# Reshaping a minibinder for bacterial NADH-quinone oxidoreductase

The starting design was a 64-residue minibinder with three helices, modelled against a bacterial NADH-quinone oxidoreductase.

Target sequence: MPAPETAMMINVDAPKAAETCLKLRESGFSVLTMLTAKCKDDGFEMVYMLDNWETRERVFVFAFLSAHDPKIRSLTPDWEAADWLEREVYDMFGITFEGHPNLKRIITPENFTGHPLRKDFTDTD

Starting binder: MKGFSKETREYLQAKKALLDAIGSPDFLKKVEEFIKAMERLAKAKPELAEQINKDIEAFEAVLR

Predicted complex (target, then binder):
Amino acid sequence: MPAPETAMMINVDAPKAAETCLKLRESGFSVLTMLTAKCKDDGFEMVYMLDNWETRERVFVFAFLSAHDPKIRSLTPDWEAADWLEREVYDMFGITFEGHPNLKRIITPENFTGHPLRKDFTDTD
Amino acid sequence: MKGFSKETREYLQAKKALLDAIGSPDFLKKVEEFIKAMERLAKAKPELAEQINKDIEAFEAVLR
Repeated sequence: MPAPETAMMINVDAPKAAETCLKLRESGFSVLTMLTAKCKDDGFEMVYMLDNWETRERVFVFAFLSAHDPKIRSLTPDWEAADWLEREVYDMFGITFEGHPNLKRIITPENFTGHPLRKDFTDTD
Repeated sequence: MKGFSKETREYLQAKKALLDAIGSPDFLKKVEEFIKAMERLAKAKPELAEQINKDIEAFEAVLR
């Protein structure tokens, strides 16, 4: 297992995130280990964790999304492993994935209101 | 969190802790904790188990 300090960390503009991940897959980072987000003060940080199981190399790709209408290109049409991961992010944060064929909640109940991992979410509603 | 099972809350908490640990010496420990939370969630919610088990496999490879 490579040490954490040897993992590559790449920051990209949001419109470039999906193509960056797909180029990395073509270069050997063919395992999409994580696709998720973190809340930031004025938006969200997308986090993609890509692994090459043959070389044991790892790349993190980060992209910032504005809090206003957070959206990003879906990987799912080109990388089926992204399907469930993108649905979870939509469910938890309300980030939309453009081009996802079935972007619906997967963890919260169908009638659930809100996105529970947003900073402004409250359990009392 | 109202409306969530214990296993769902623990899964979400473990995922947040993992994200906060990216780039730190604690990262692999948080991967281990996240795998355990995923295992408990898969048992509690069988309808999610197929997808969660694929994620577990990928994260177990991180530890090897």

On the binder's first helix, Y11 and K15 met the target's acidic E88, while L12 touched target M92 and L19 lay on the target's strands. Binder I22, F27, F59 and V62 covered more of those strands, around target M34, M49 and F60. Binder Q51 and I52 rested against target W84, and the binder's opening loop reached the target's C-terminal loops.

All structures and binding changes described here were computed predictions, not measurements. Each round mutated the template, meaning the best design so far, and mutated positions always belong to the binder.

## Round 1: Q to A at position 51

This mutation was predicted to be neutral, and the template stayed. Alanine on the third helix still touched target W84, suggesting that the glutamine amide added little there.

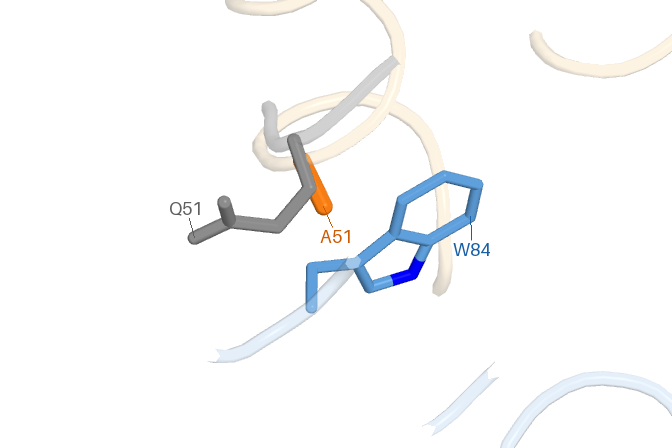
Q to A at position 51 beside target W84, with the old side chain gray, the new one orange and target residues blue. The close-ups each come from a single predicted structure, whose polar contacts are dashed; the text goes by what most predictions agree on, which may be fewer bonds.

## Round 2: M to H at position 1, F to M at 4, F to Q at 27, A to V at 61

Predicted affinity fell, and the set was dropped. On the second helix, F27 had lain against target M49 and F60, whereas polar glutamine found no lasting partner. Binder H1 also lost a backbone hydrogen bond to target D123, while M4 and V61 retained their predecessors' contacts. Either loss may have contributed.

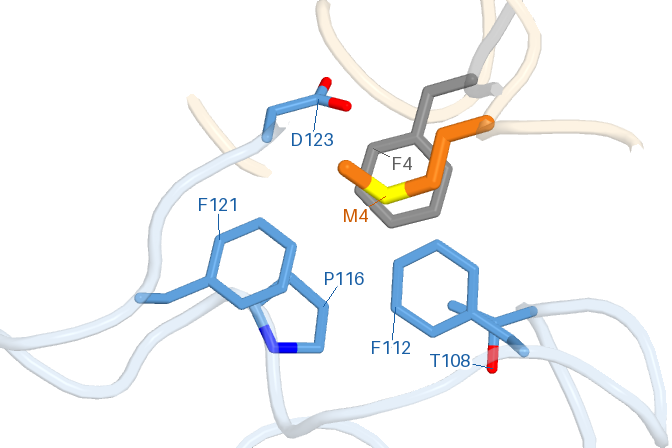
F to M at position 4, near target T108, F112 and P116.

## Round 3: L to M at position 12, K to H at 15, V to E at 62

The combination was predicted to be strongly damaging and was discarded. Binder M12 reached more of the target, but H15 replaced the salt bridge to target E88 with hydrogen bonds. Binder E62 left target M49 and paired with target R58, close to the target's negative D51. Weaker charge pairing at 15 and repulsion at 62 were both plausible costs.

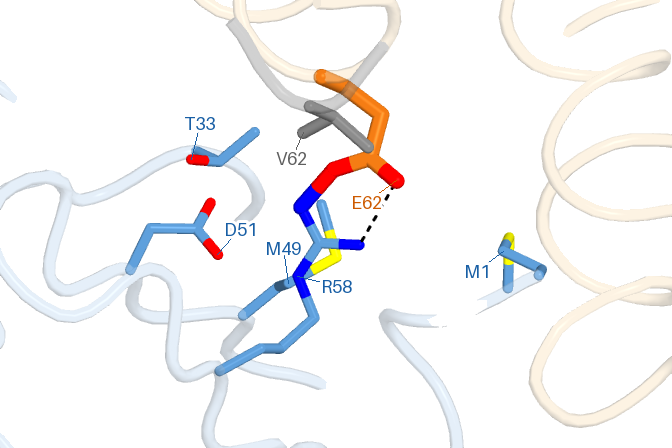
V to E at position 62, near target M49, D51 and R58.

## Round 4: L to F at position 18, I to A at 22, E to V at 57, F to L at 59

The predicted effect was negative, so the template stood. The binder shifted, with A22 losing target F60 and L59 losing target T33 and M34. Neither F18 nor V57 held a contact. Shrinking the hydrophobic side chains at 22 and 59 probably left the strands less well covered.

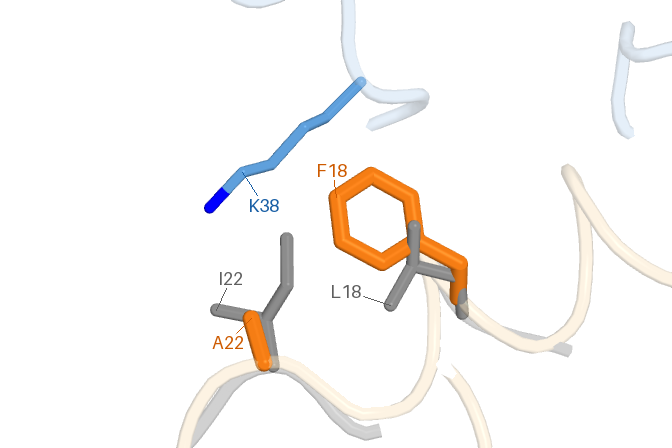
I to A at position 22 and L to F at 18, with target K38 and the old binder laid onto the new pose.

## Round 5: E to R at position 57

This charge reversal was predicted to be tolerated, but was not kept. On the third helix, E57 had only grazed target W53, and arginine made no lasting contact, so charge seemed to matter little here.

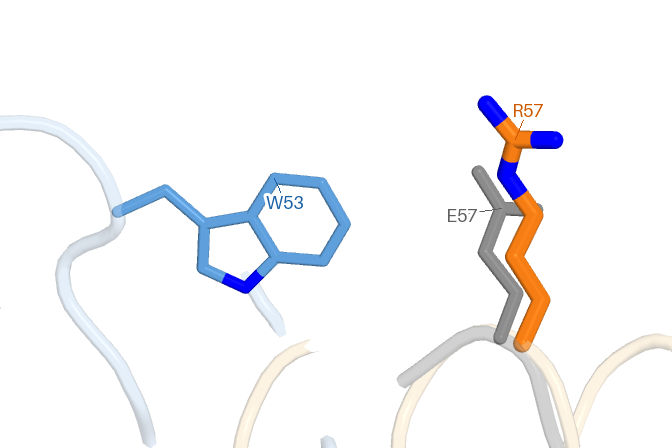
E to R at position 57, near target W53.

## Round 6: M to R at position 1, Y to N at 11, K to E at 15, F to W at 27

Predicted affinity fell sharply, and the variant was rejected. Binder N11 lost tyrosine's hydrogen bond to target E88, while binder E15 and D55 brought negative charges near that same glutamate. Turning attraction into repulsion likely outweighed the wider reach of W27, which added target P4 and R58. Binder R1 also lost the backbone bond to target D123.

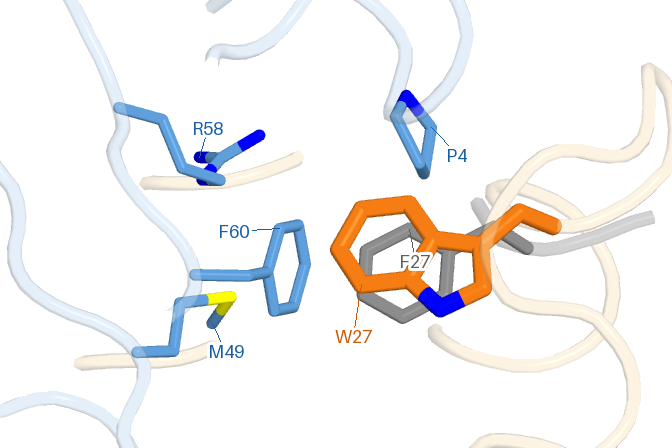
F to W at position 27, among target P4, M49, R58 and F60.

## Round 7: K to R at position 2, G to H at 3, E to Q at 39, A to G at 61

These mutations were predicted to be beneficial and together formed the new template. In the opening loop, H3 set a ring against target F112, where glycine had offered no side chain. Binder R2 and G61 only brushed target D123 and W53, respectively, and Q39 lay outside the interface. The ring contact was the likeliest contributor, though it was not tested alone.

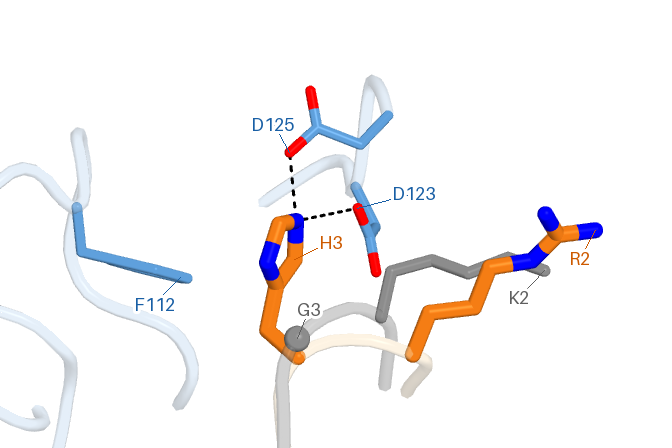
K to R at position 2 and G to H at 3, near target F112, D123 and D125.

## Round 8: A to K at position 58

Predicted affinity rose, and the mutation was carried forward. Alanine on the third helix had touched only target T33. Lysine stretched along target V31, L32 and T33 and hydrogen-bonded to the L32 backbone. Its hydrocarbon stem and amino tip apparently suited a strand offering both packing surface and an accessible carbonyl.

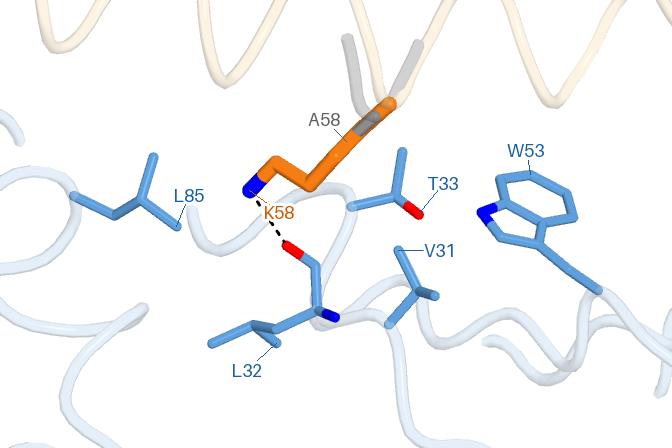
A to K at position 58, beside target V31, L32 and T33.

## Round 9: L to F at position 12, K to L at 16, D to S at 55

This set was predicted to be advantageous and joined the template. Where L12 had met only target M92, the larger F12 also reached target E88, I107 and L117. Binder L16 settled against target K38, which the former lysine may have repelled. S55 made little contact but removed a negative charge from the vicinity of target E88. Fuller packing and better charge matching could both have helped.

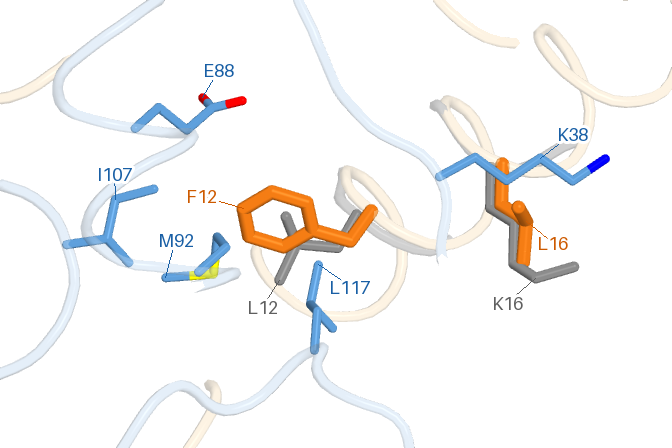
L to F at position 12 and K to L at 16, with target K38, E88, M92, I107 and L117.

## Round 10: G to S at position 23

Predicted affinity held steady, as did the template. Glycine and serine in this loop both merely skimmed target M9, so the added hydroxyl apparently had little to engage.

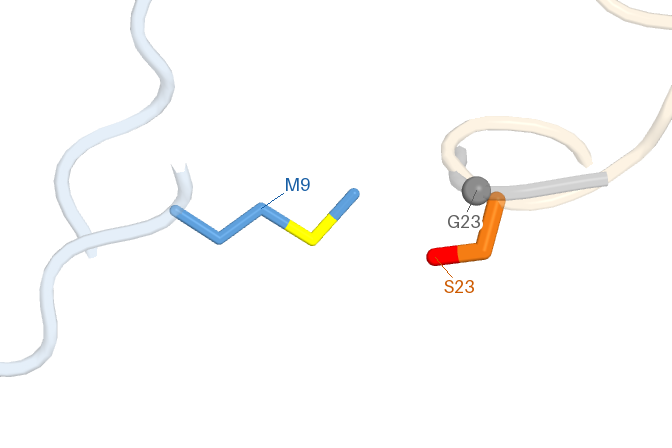
G to S at position 23, near target M9.

## Round 11: H to Y at position 3, F to L at 4, Q to H at 51

The predicted effect was neutral, and nothing was adopted. Binder Y3 kept target F112 and D123 and added F121, but the smaller L4 drew back from target M92 and P116. H51 still met target W84. The loop's gain and loss may have cancelled, or both may have been minor.

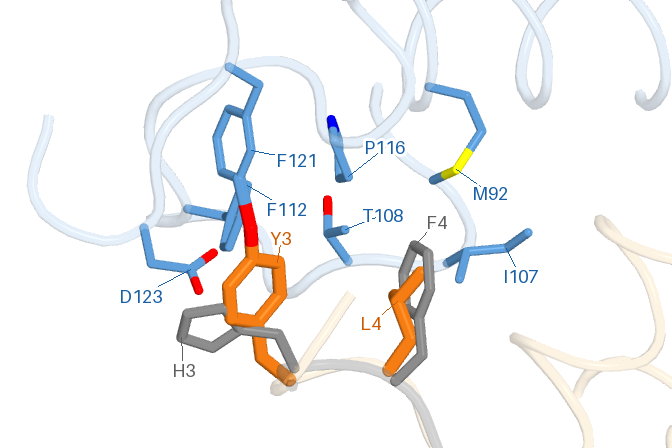
H to Y at position 3 and F to L at 4, near target M92, F112, P116 and F121.

## Round 12: I to M at position 22, F to Y at 59, R to Q at 64

These changes were predicted to be highly deleterious and were set aside. The binder moved, and M22 traded target M9, F60 and F62 for M34 and V47. Binder Y59 kept target M34 but lost T33 and M49, while position 64 remained peripheral. A hydroxyl at 59 may have fitted poorly against this methionine-rich surface, although the movement obscured individual effects.

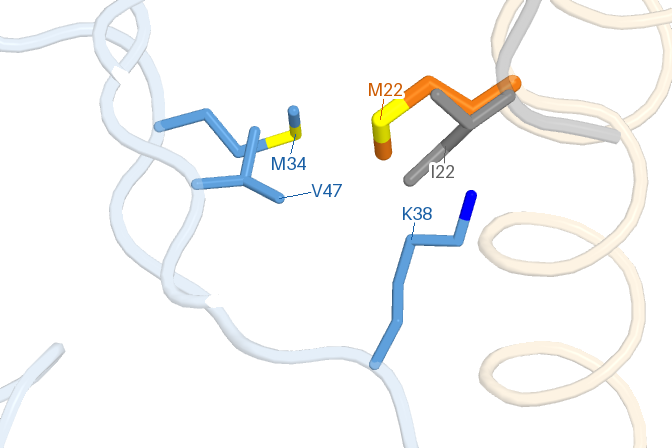
I to M at position 22, with target M34, K38 and V47 and the old binder laid onto the new pose.

## Round 13: M to Q at position 1, I to V at 22, I to L at 52, R to K at 64

The group was predicted to be tolerated, without displacing the template. Binder V22 retained target M9 and F60, and L52 retained target W84, as might be expected of conservative hydrophobic swaps. At the binder's ends, Q1 let go of target L117, while K64 gained a backbone hydrogen bond with target R56.

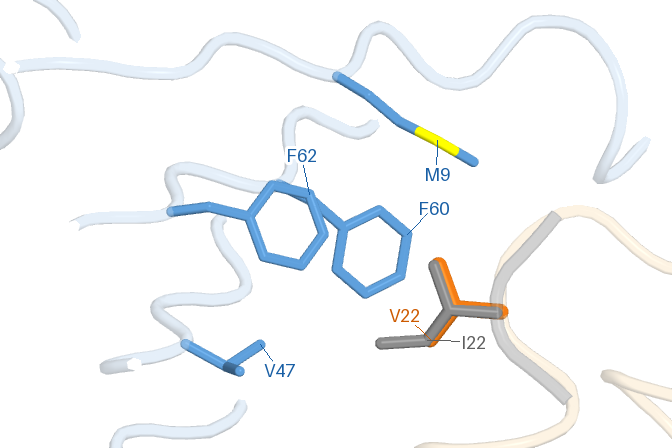
I to V at position 22, among target M9, V47, F60 and F62.

## Round 14: R to F at position 2, H to I at 3, L to I at 19, F to H at 27

Predicted affinity was essentially unchanged, and the template remained. Binder I3 lay against target F112 and P116, but F2 lost the hydrogen bond to target D123. Binder I19 gave up target M34 and V47, and H27 only grazed target M49 and F60. The contacts did not explain why these losses cost so little.

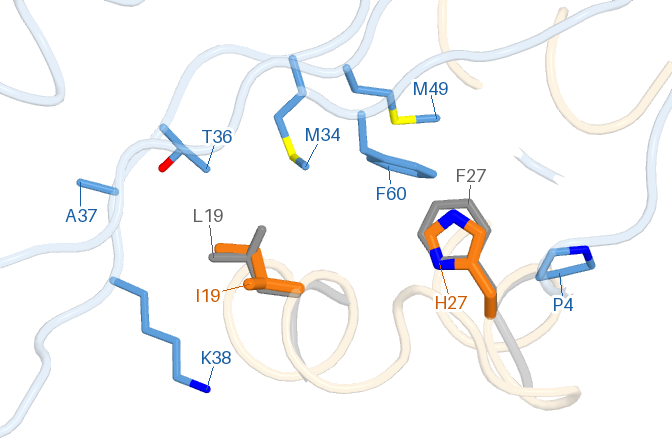
L to I at position 19 and F to H at 27, near target M34, T36, M49 and F60.

## Round 15: K to Q at position 15, L to F at 28, L to M at 48, Q to N at 51

The predicted effect was strongly negative, and none was retained. In a shifted pose, uncharged Q15 lost the salt bridge to target E88 and lay against target L117. New contacts from F28 to the target's N-terminus, M48 to target I107 and N51 to target W84 did not compensate. The missing charge pair was again a likely cause.

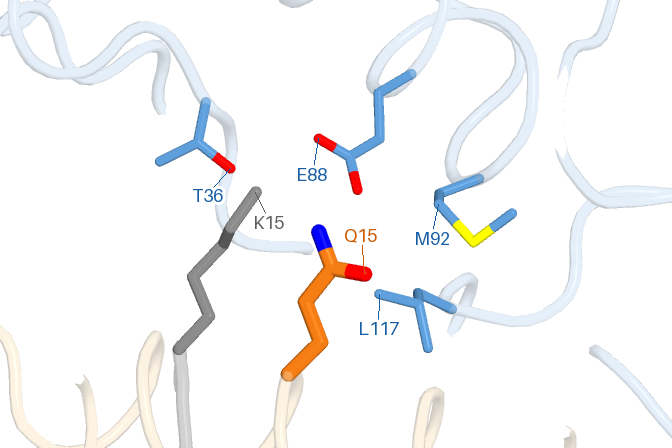
K to Q at position 15, with target T36, E88, M92 and L117.

## Round 16: K to R at position 15, F to M at 27, I to L at 52

Predicted affinity fell steeply, leaving the template in place. Binder R15 preserved the salt bridge, yet its neighbours F12, L16 and L18 lost target E88, K38 and M34, respectively. Binder M27 exchanged target M49 for R58, while L52, tolerated earlier, stayed on target W84. Arginine's bulkier tip may have disturbed the first helix's fit, though M27 could have shared responsibility.

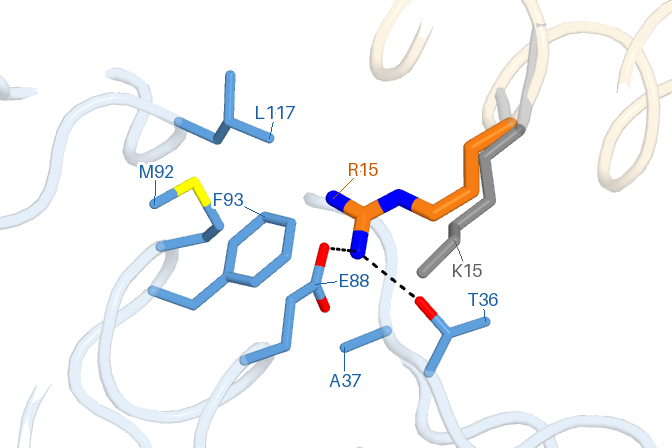
K to R at position 15, beside target T36 and E88.

## Round 17: F to H at position 12, I to M at 22, Q to F at 51

This variant was predicted to be neutral and was not taken forward. Binder H12 kept target M92 and L117 but lost E88 and I107, while F51 added target I106. M22 stayed on target F60 and F62 this time, making Y59 the stronger suspect in round 12.

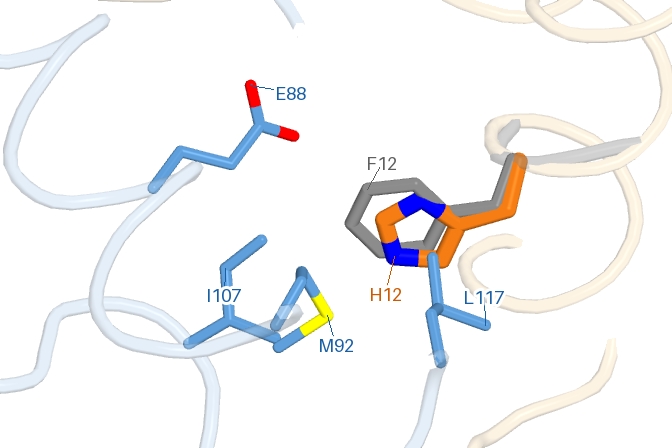
F to H at position 12, among target E88, M92, I107 and L117.

## Round 18: F to M at position 4

Made alone, this mutation was predicted to be tolerated, and the template was unchanged. Methionine loosened phenylalanine's contacts with target M92 and P116, while binder M1 picked up target F121. This suggested that the decline in round 2 came from the other mutations, although that template differed.

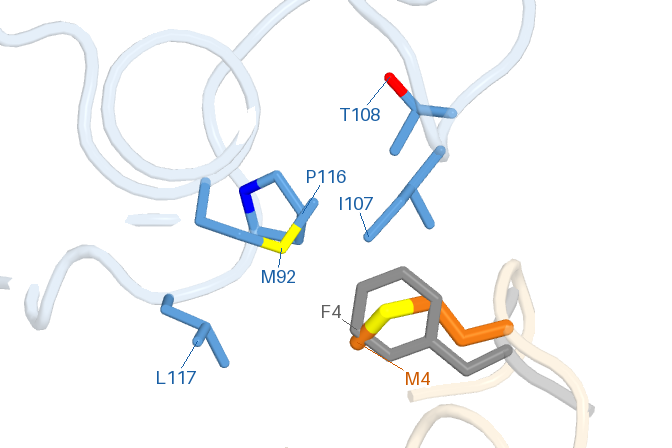
F to M at position 4, near target M92 and P116.

## The final design

The best design came from round 9, and its predicted binding was far better than the starting design's, with a confidently modelled interface. It carried R2, H3, Q39 and G61 from round 7, K58 from round 8, and F12, L16 and S55 from round 9.

Final binder: MRHFSKETREYFQAKLALLDAIGSPDFLKKVEEFIKAMQRLAKAKPELAEQINKSIEKFEGVLR

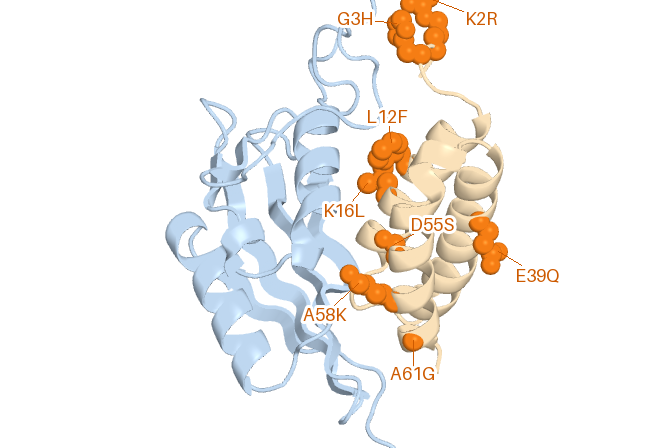
The final complex, with the target pale blue, the binder pale orange and side chains that differ from the start as orange spheres.

## What this target wants from a binder

The predictions favored lysine at binder position 15, paired with target E88 and accompanied by a hydrogen bond from binder Y11. Every variant replacing that lysine fared far worse, even with arginine, although each carried other mutations. Lysine was also favored at 58, reaching the backbone of target L32, and was the only gain traced to a single mutation.

Over the target's strands, the predictions favored hydrophobic side chains, particularly phenylalanine at 59 and a residue such as isoleucine or valine at 22. The improved sets also brought a ring at 12 against target M92 and L117, leucine at 16 beside target K38, and a side chain at 3 able to reach target F112. Positions 4, 23, 51 and 57 were permissive.

The predictions argued against acidic residues near target E88 or D51, and against shrinking 22 and 59 together. Added contacts at the edges did not rescue designs that disturbed the pairing with target E88.